Side-chain substitutions in a minibinder against an Fe2OG dioxygenase domain

We start with a 63-residue minibinder that sits mainly by its third helix against an Fe2OG dioxygenase domain-containing protein from Hyphomonadaceae. Every structure and binding outcome here is a computed prediction, and none is measured in an assay.

Here is the target: MTAPLPLPGDNRLGCVIEDLASKGWSWQPGFLPDALLIALREEIHALEAEAALAPAGIGREDAFQVDHSIRKTRITWLDDSSPAQLAFSDWAEHLREALNRSLLLGLFEFEACYAVYPQGGFYDRHLDSFEGAKNRIVSLVVYLNDEWSEDDGGALVVWPEGAGEDDTPAATLVPEGGGVVLMLSEAIPHAVQPTARQRYGIAGWWRVNQAIDGQVIPIS

And here is the starting design: MEKKFMTQEEMREFVLEIISSSKDEKEELRKAVEELKKKGYAFATLYMLKRMFRNIKRARKKR

Modelled complex:
């Protein structure tokens, strides 16, 4: 049996909690444990080599579609089928518990996918819950890239809540491997700029219990 | 610097009271959120309140 990977040191987790409580998003370079980064990176590269990722779409259910004018990425969902994925799920569960304890967000279910942006890949500005029927509360973005520079493109652009597309972004983040972004899914608009080369990551989300959220009104 | 929070149950009760007691629910929510912000409630708490309001209204509209 293997022990779960620990969370990063207290200062970094405290920064995440404060950021989410005050502005709704947090960027933490080097937040993912190195052993986990290496394992996940090896796995996503193997999946890419096997052509095991599918084009990512937009919208939900009847409105679901693949539209390369909006999003150009390929994904595969994590399902705990490997030691790397089990370790990642365990790491994410510890993070969920910490966020719930400190922020009282009621995070319940977790879902995540590997994401690969091919050369020229991008994702237009959006909110994460805008595209789904799911009750996504917090988005988790984990970067798996090897050495990355500004010339490689693929930056994550983040806007404050309520900002329009032409407003000044709050940040433009280079997707260095091991870096982690958290954001309130329905509040924080974001985009991925076109990448000059293959860009690797994990996108994840915590949701609330659907029964509570969809059935909270006893009177109609 | 210490932010204030609500539990999920407190948030739900807060939103349900606005819905049950107000003719202009959106405006009452907006006013309430501004007052809570002045009282030091966290951005994440205000976000969840606004989200719960939208979801409860959407569920009622479908019925």
């Amino acid at each position: 049996m293997t022990a779960p990977l620990p969370l990063p040191g207290d200062n970094r987790l405290g920064c995440v909690i404060e950021d989410l409580a005050s502005k709704g998003w947090s960027w933490q370079p080097g937040f993912l444990p190195d052993a986990l980064l290496i394992a996940l990176r090896e796995e996503i590269h193997a999946l890419e080599a096997e052509a095991a990722l599918a084009p990512a779409g937009i919208g939900r259910e009847d409105a679901f579609q693949v539209d390369h004018s909006i999003r150009k990425t390929r994904i595969t969902w994590l399902d705990d089928s490997s030691p790397a994925q089990l370790a990642f799920s365990d790491w994410a569960e510890h993070l969920r518990e910490a966020l719930n304890r400190s922020l009282l967000l009621g995070l319940f279910e977790f879902e995540a996918c590997y994401a690969v942006y091919p050369q020229g890949g991008f994702y237009d500005r959006h909110l994460d819950s805008f595209e789904g029927a799911k009750n996504r509360i917090v988005s988790l973005v984990v970067y798996l890239n090897d050495e990355w520079s500004e010339d490689d493109g693929g930056a994550l652009v983040v806007w404050p809540e309520g900002a329009g597309e032409d407003d000044t972004p709050a940040a433009t983040l280079v997707p260095e491997g091991g870096g982690v972004v958290l954001m309130l899914s329905e509040a924080i608009p974001h985009a991925v700029q076109p990448t000059a080369r293959q860009r690797y990551g994990i996108a994840g989300w915590w949701r609330v219990n659907q029964a509570i959220d969809g059935q909270v009104i006893p009177i109609s | 610097m210490e932010k204030k929070f609500m539990t999920q149950e407190e948030m739900r009760e807060f939103v349900l009271e606005i819905i049950s007691s107000s003719k202009d629910e959106k405006e009452e929510l907006r006013k309430a959120v501004e007052e809570l912000k002045k009282k030091g409630y966290a951005f994440a708490t205000l976000y969840m309140l606004k989200r719960m309001f939208r979801n409860i209204k959407r569920a009622r509209k479908k019925r």

Along that helix, the binder's F43, Y47 and M48 cover a patch that includes target L105, I137, L184 and A187, while its K50, R51 and R54 form salt bridges with the target acids E161, E186 and D213. The binder's opening loop and first helix add contacts around target L104. Each trial is compared with the best design so far, which we call the reference.

Trial 1 makes two substitutions, A44->S and I56->L. Binder A44 grazes target L20, A21, L105 and L184, and I56 has no steady partner. The predicted effect is favorable for binding, and both substitutions enter the reference. S44 remains in light contact, L56 rests against target G214, and binder Y47 gains a hydrogen bond to the backbone of target S185. The helix may seat better, though we cannot credit either change alone.

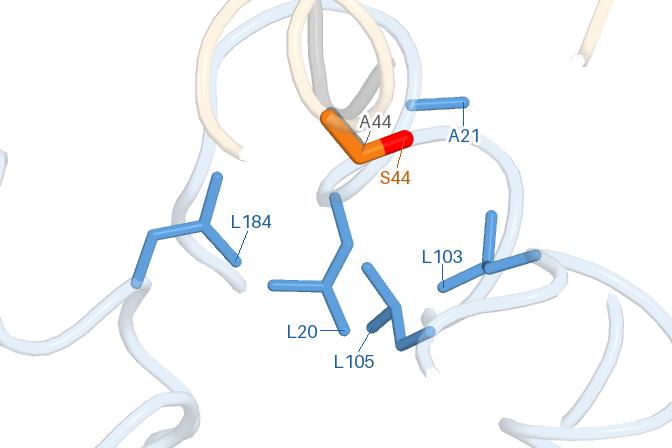
A44->S beside target L20, A21, L103, L105 and L184, with the old side chain gray, the new one orange and target residues blue. Dashes in these pictures mark polar contacts in a single prediction; some don't hold up in repeat predictions, and the text doesn't count them.

Trial 2 tries Y47->W and R51->W. Binder Y47 hydrogen-bonds to the target backbone at I137, S185 and E186, and R51 pairs with target E186 and D213. For this binder, the pair is predicted to hinder binding. Both tryptophans find packing, including against target I137, but those polar bonds disappear. Extra bulk probably fails to repay their loss.

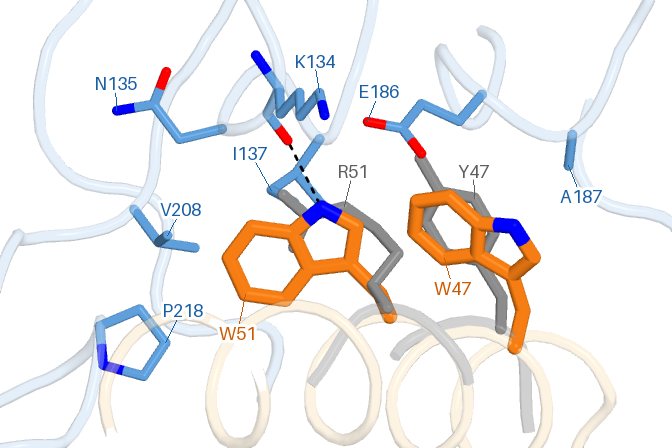
Y47->W and R51->W near target N135, I137, E186, A187 and V208.

Trial 3 combines F43->Q with R51->L. Binder F43 lies against target S22 through G24, E161, L184 and A187, while R51 makes its salt bridges. Per the model, binding moves sharply downward from the reference. The binder can no longer be placed reliably, so we have no new contacts to read. Losing a well-packed ring and a charge together is a plausible cause.

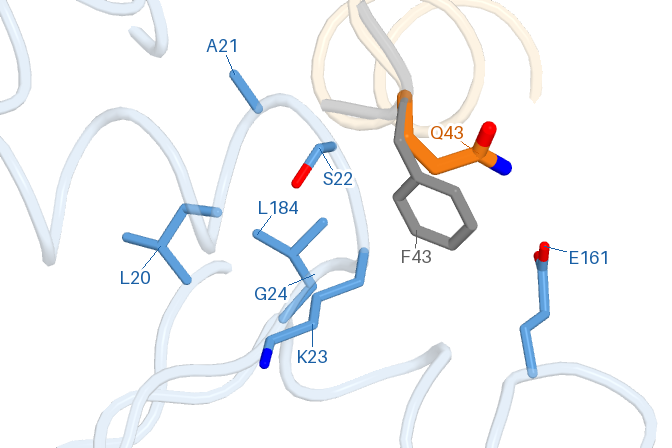
F43->Q, laid onto the earlier design's pose, near target A21, S22, K23, E161 and L184.

Trial 4 brings F5->L and M6->K to the binder's opening loop. F5 rests on target A21, L103 and L104, and M6 brushes L104. The predicted effect is strongly unfavorable. Both new residues only skim L104, and binder M48 loses its contact with target I137. The loop may have lost an anchor, although the added charge could also matter.

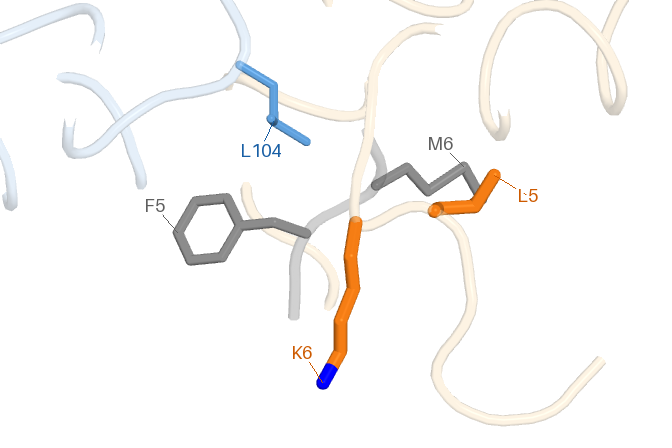
F5->L and M6->K beside target L104, with the old binder laid onto the new pose.

Trial 5 is M48->D, at a binder methionine nestled against target L105 and I137. This substitution is predicted to hinder binding severely, and no dependable pose emerges. The likely reason is that aspartate is short and charged: it would shed water to enter this hydrophobic spot and get little in return.

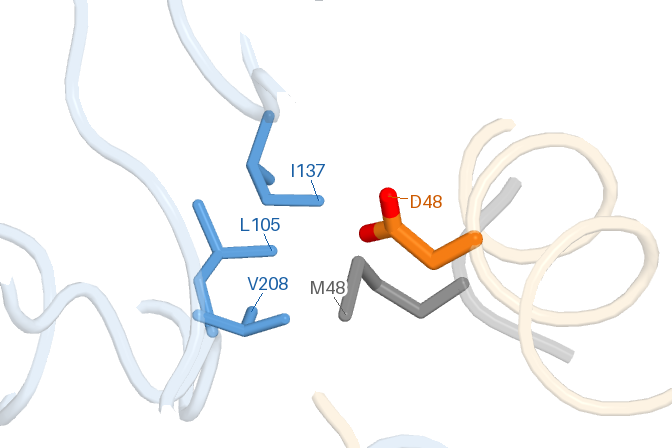
M48->D, laid onto the earlier design's pose, with target L105, I137 and V208.

Trial 6 pairs R51->L with N55->H. Binder R51 leans on target I137 and bridges to E186 and D213, while N55 hydrogen-bonds to that same aspartate. Modelled binding moves downward. H55 keeps the hydrogen bond, but L51 merely touches target E186. The missing polar interactions at 51 are a reasonable suspect, though the pair does not isolate them.

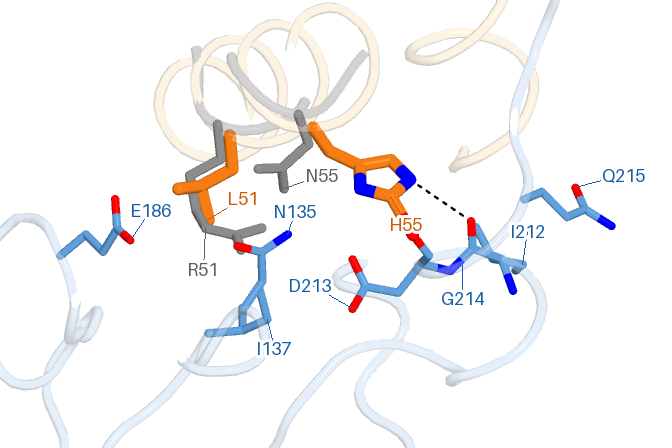
R51->L and N55->H near target I137, E186 and D213.

Trial 7 is K3->Y, where the binder's lysine lies against target S22. The computed effect is favorable for binding, and Y3 joins the reference. The tyrosine keeps that contact and also covers target A21, which suggests that its broad ring fits this stretch of target helix better than a flexible lysine does.

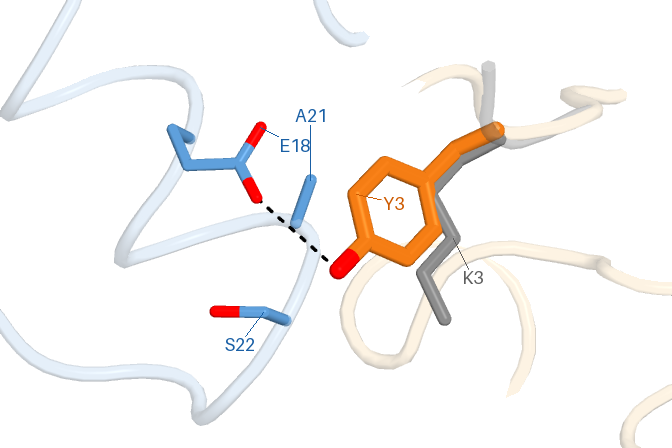
K3->Y beside target E18, A21 and S22.

Trial 8 introduces Y47->E and R54->H. Binder Y47 both packs and bonds to the target backbone, and R54 forms a salt bridge with target E186. For this binder, the changes are expected to hinder binding greatly. The model settles on no trustworthy arrangement. Plausibly, replacing the ring with an acid beside E186, while removing a positive partner, costs both fit and charge balance.

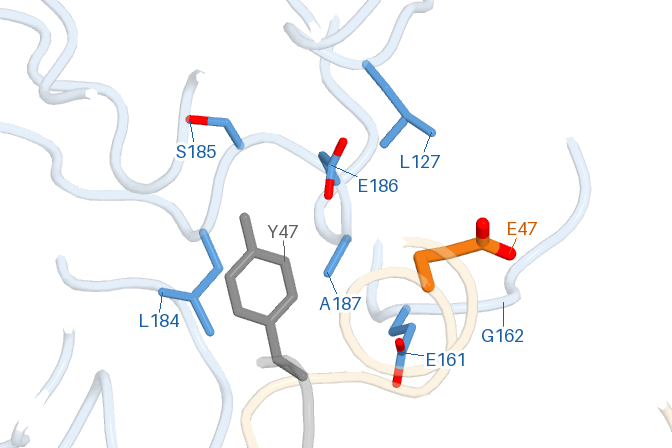
Y47->E, laid onto the earlier design's pose, near target E161, L184, S185, E186 and A187.

Trial 9 makes Y3->F and L56->I. Binder Y3 covers target A21 and S22, and L56 now just reaches target Q215. Per the model, binding moves steeply downward, with no reliable placement. The contacts do not explain so large a drop: the tyrosine hydroxyl has no identified hydrogen bond to the target, and isoleucine is the starting residue at 56.

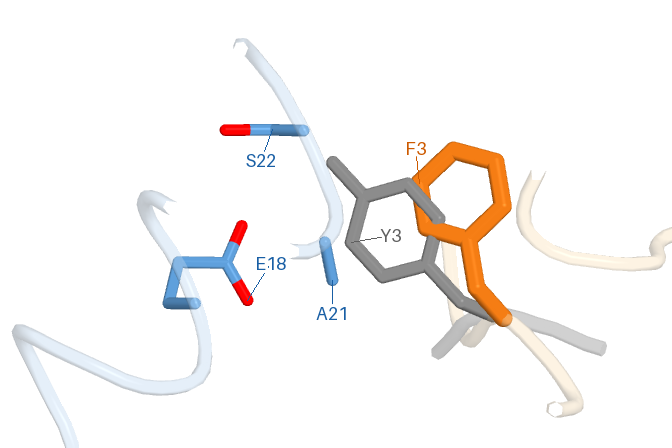
Y3->F, laid onto the earlier design's pose, with target E18, A21 and S22.

Trial 10 tries S20->N in the binder's first helix and R63->Q at its tail. Neither residue has a lasting contact with the target. The predicted effect is neutral, so the reference stays. The new side chains find no partners either, presumably because they lie outside the interface.

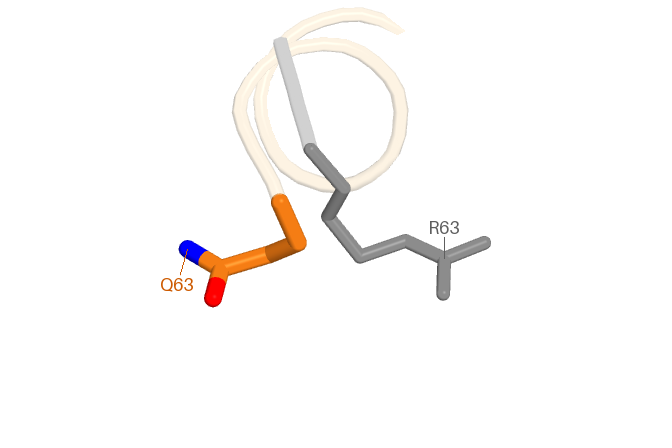
R63->Q, with no target residue close enough to draw.

Trial 11 combines F5->I and L56->R. Binder F5 sits on target A21, L103 and L104, while L56 grazes target Q215. For this binder, the pair is predicted to be binding-neutral, and it is not kept. I5 retains both leucine contacts, R56 brushes target G214 and V216, and binder M1 picks up target I17 and L103. An aromatic ring at 5 therefore seems dispensable here, perhaps because the leucines stay covered.

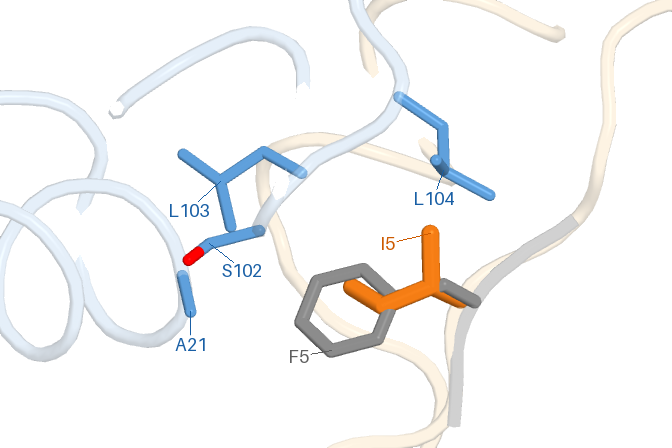
F5->I near target A21, S102, L103 and L104.

Trial 12 makes M1->L and E9->D. Binder M1 lightly touches target E18, and E9 has no regular partner. Predicted binding moves neither up nor down, leaving the reference unchanged. L1 settles against target I17 and E18, and D9 stays free. Added packing at the tip of the chain apparently counts for little.

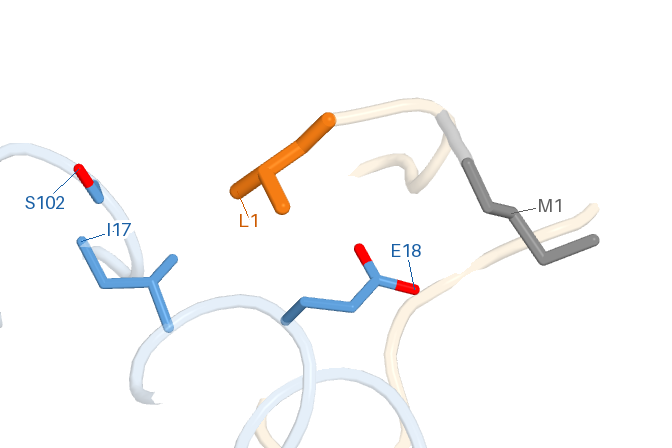
M1->L near target I17, E18 and S102, with the old binder laid onto the new pose.

Trial 13 is M52->K, at a position in the binder's third helix that makes no steady target contact. The computed effect is strongly unfavorable, and the binder's placement becomes uncertain. Interface contacts cannot account for this. One possibility is that methionine supports the binder's own core, where a charge would disturb the fold.

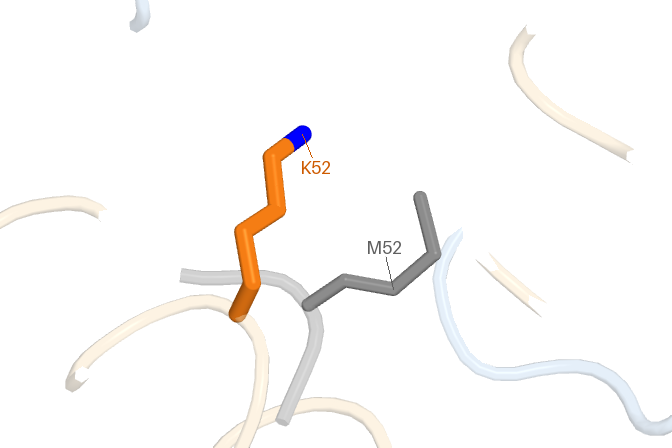
M52->K, laid onto the earlier design's pose, with no target residue near enough to draw.

Trial 14 takes R63->Q alone, at the binder's free end. It is predicted to be binding-neutral and is not carried forward. Like the arginine, the glutamine stays clear of the target, so this charge seems to contribute little.

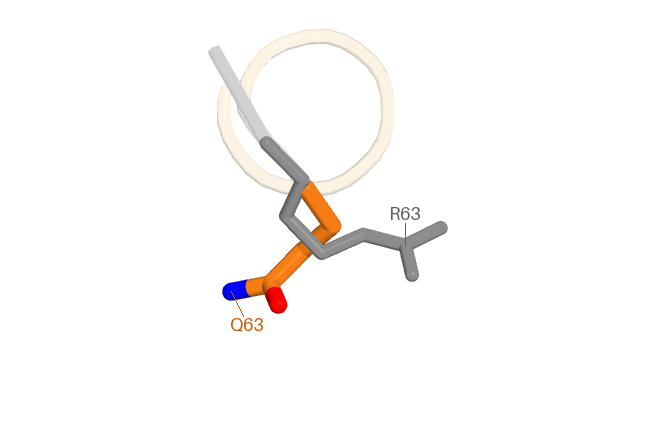
R63->Q, with no target residue within drawing range.

Trial 15 takes S20->N alone, again changing a binder residue without a steady partner. Per the model, binding holds about level, and the reference stands. Asparagine gains no contact, and the two single substitutions suggest that trial 10 hides no cancellation of opposing effects.

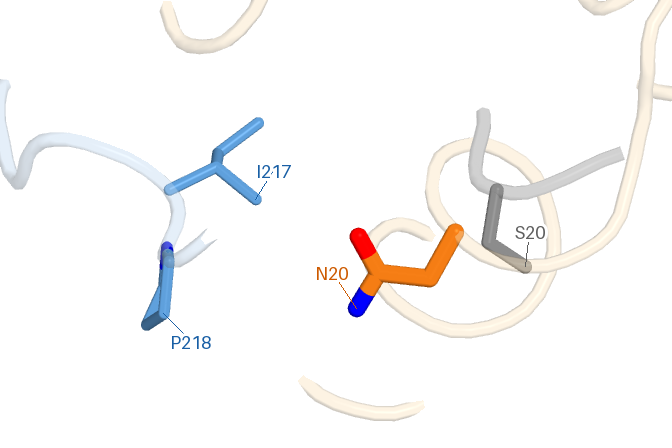
S20->N with target I217 and P218.

Trial 16 puts M11->Y and R12->M into the binder's first helix. M11 skims target L104, and R12 skims target I212, Q215 and I217. The predicted effect is unfavorable. Y11 still only brushes L104 and M12 meets target V216, but binder Q8 loses its hydrogen bonds to the backbone of target L104 and L105. The cost may be indirect, through a shift of this helix.

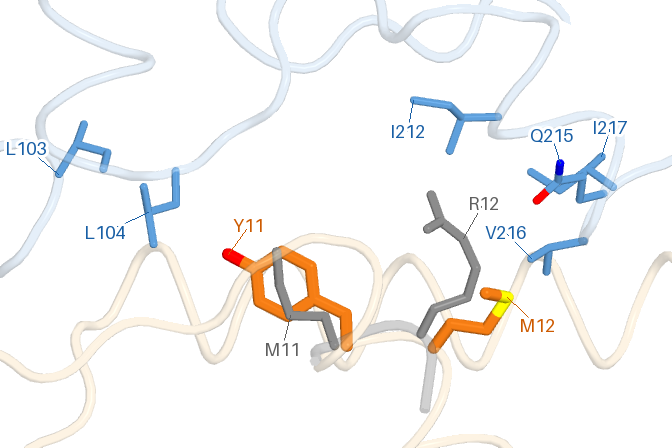
M11->Y and R12->M near target L104, I212, Q215, V216 and I217.

Trial 17 is R51->H. In the reference, this binder arginine lies on target I137, bridges to E186 and D213, and hydrogen-bonds to the backbone of K134. For this binder, the substitution is predicted to be neutral, so arginine stays. H51 keeps the I137 contact and hydrogen-bonds to target E186, while binder N55 loses its bond to target D213. Packing plus a polar link to E186 may be enough, even without salt bridges.

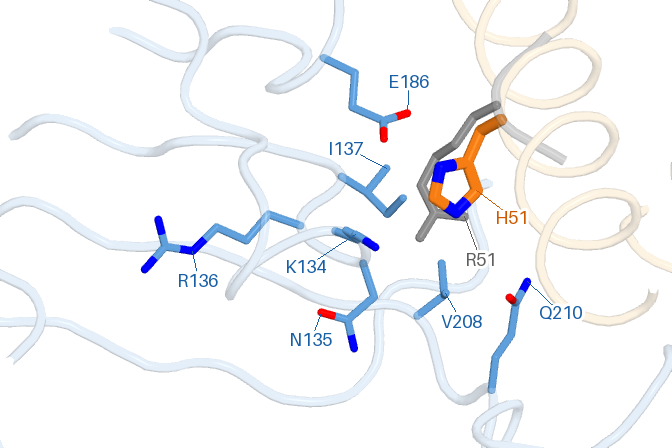
R51->H near target K134, N135, I137 and E186.

Trial 18 makes F5->H and F43->H. Binder F5 covers target A21, L103 and L104, and F43 spans the target surface from S22 across to L184 and A187. Modelled binding moves far downward. H5 keeps the leucines but loses A21. H43 gains a hydrogen bond to target E161 but gives up G24, L184 and A187. Smaller, more polar rings probably suit these hydrophobic contacts poorly, though we cannot separate the two changes.

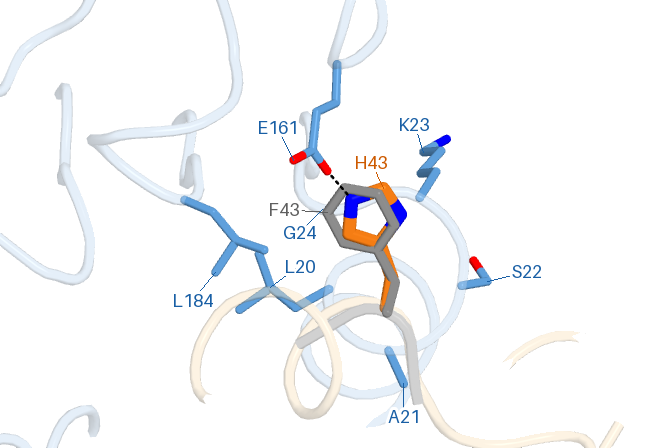
F43->H near target A21, S22, K23, G24, E161 and L184.

The best design overall is the one from trial 7, carrying K3->Y, A44->S and I56->L. Its predicted binding is far better than that of the start, and its interface is modelled with confidence.

Here is its sequence: MEYKFMTQEEMREFVLEIISSSKDEKEELRKAVEELKKKGYAFSTLYMLKRMFRNLKRARKKR

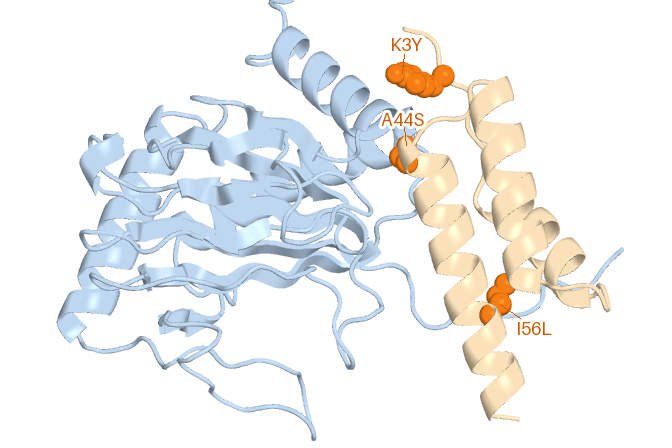
The whole final complex, with the target pale blue, the binder pale orange and the side chains that differ from the start as orange spheres.

So what does this target want? The predictions favor a hydrophobic center on the binder's third helix: phenylalanine at 43, methionine at 48 against target L105 and I137, and a tyrosine at 47 that both packs and hydrogen-bonds to the target backbone. Around that center, the best design meets target E161 and E186 with positive residues at 50 and 54. Position 51 seems to need both packing and a polar bond to E186, which arginine or histidine can supply.

Nearer the binder's N-terminus, the predictions favor tyrosine at 3, a hydrophobic residue at 5 that stays on target L103 and L104, and Q8 within reach of the target backbone. Serine at 44 and leucine at 56 are favored as a pair, while binder positions 1, 9, 20 and 63 tolerate the substitutions tried.

The clearest things to avoid are an acid at 48 and a lysine at 52, even though 52 has no steady target contact. With less certainty, since the changes come in pairs, the predictions also argue against polar replacements for F43, giving up the tyrosine at 3 or 47, and putting leucine or tryptophan at 51.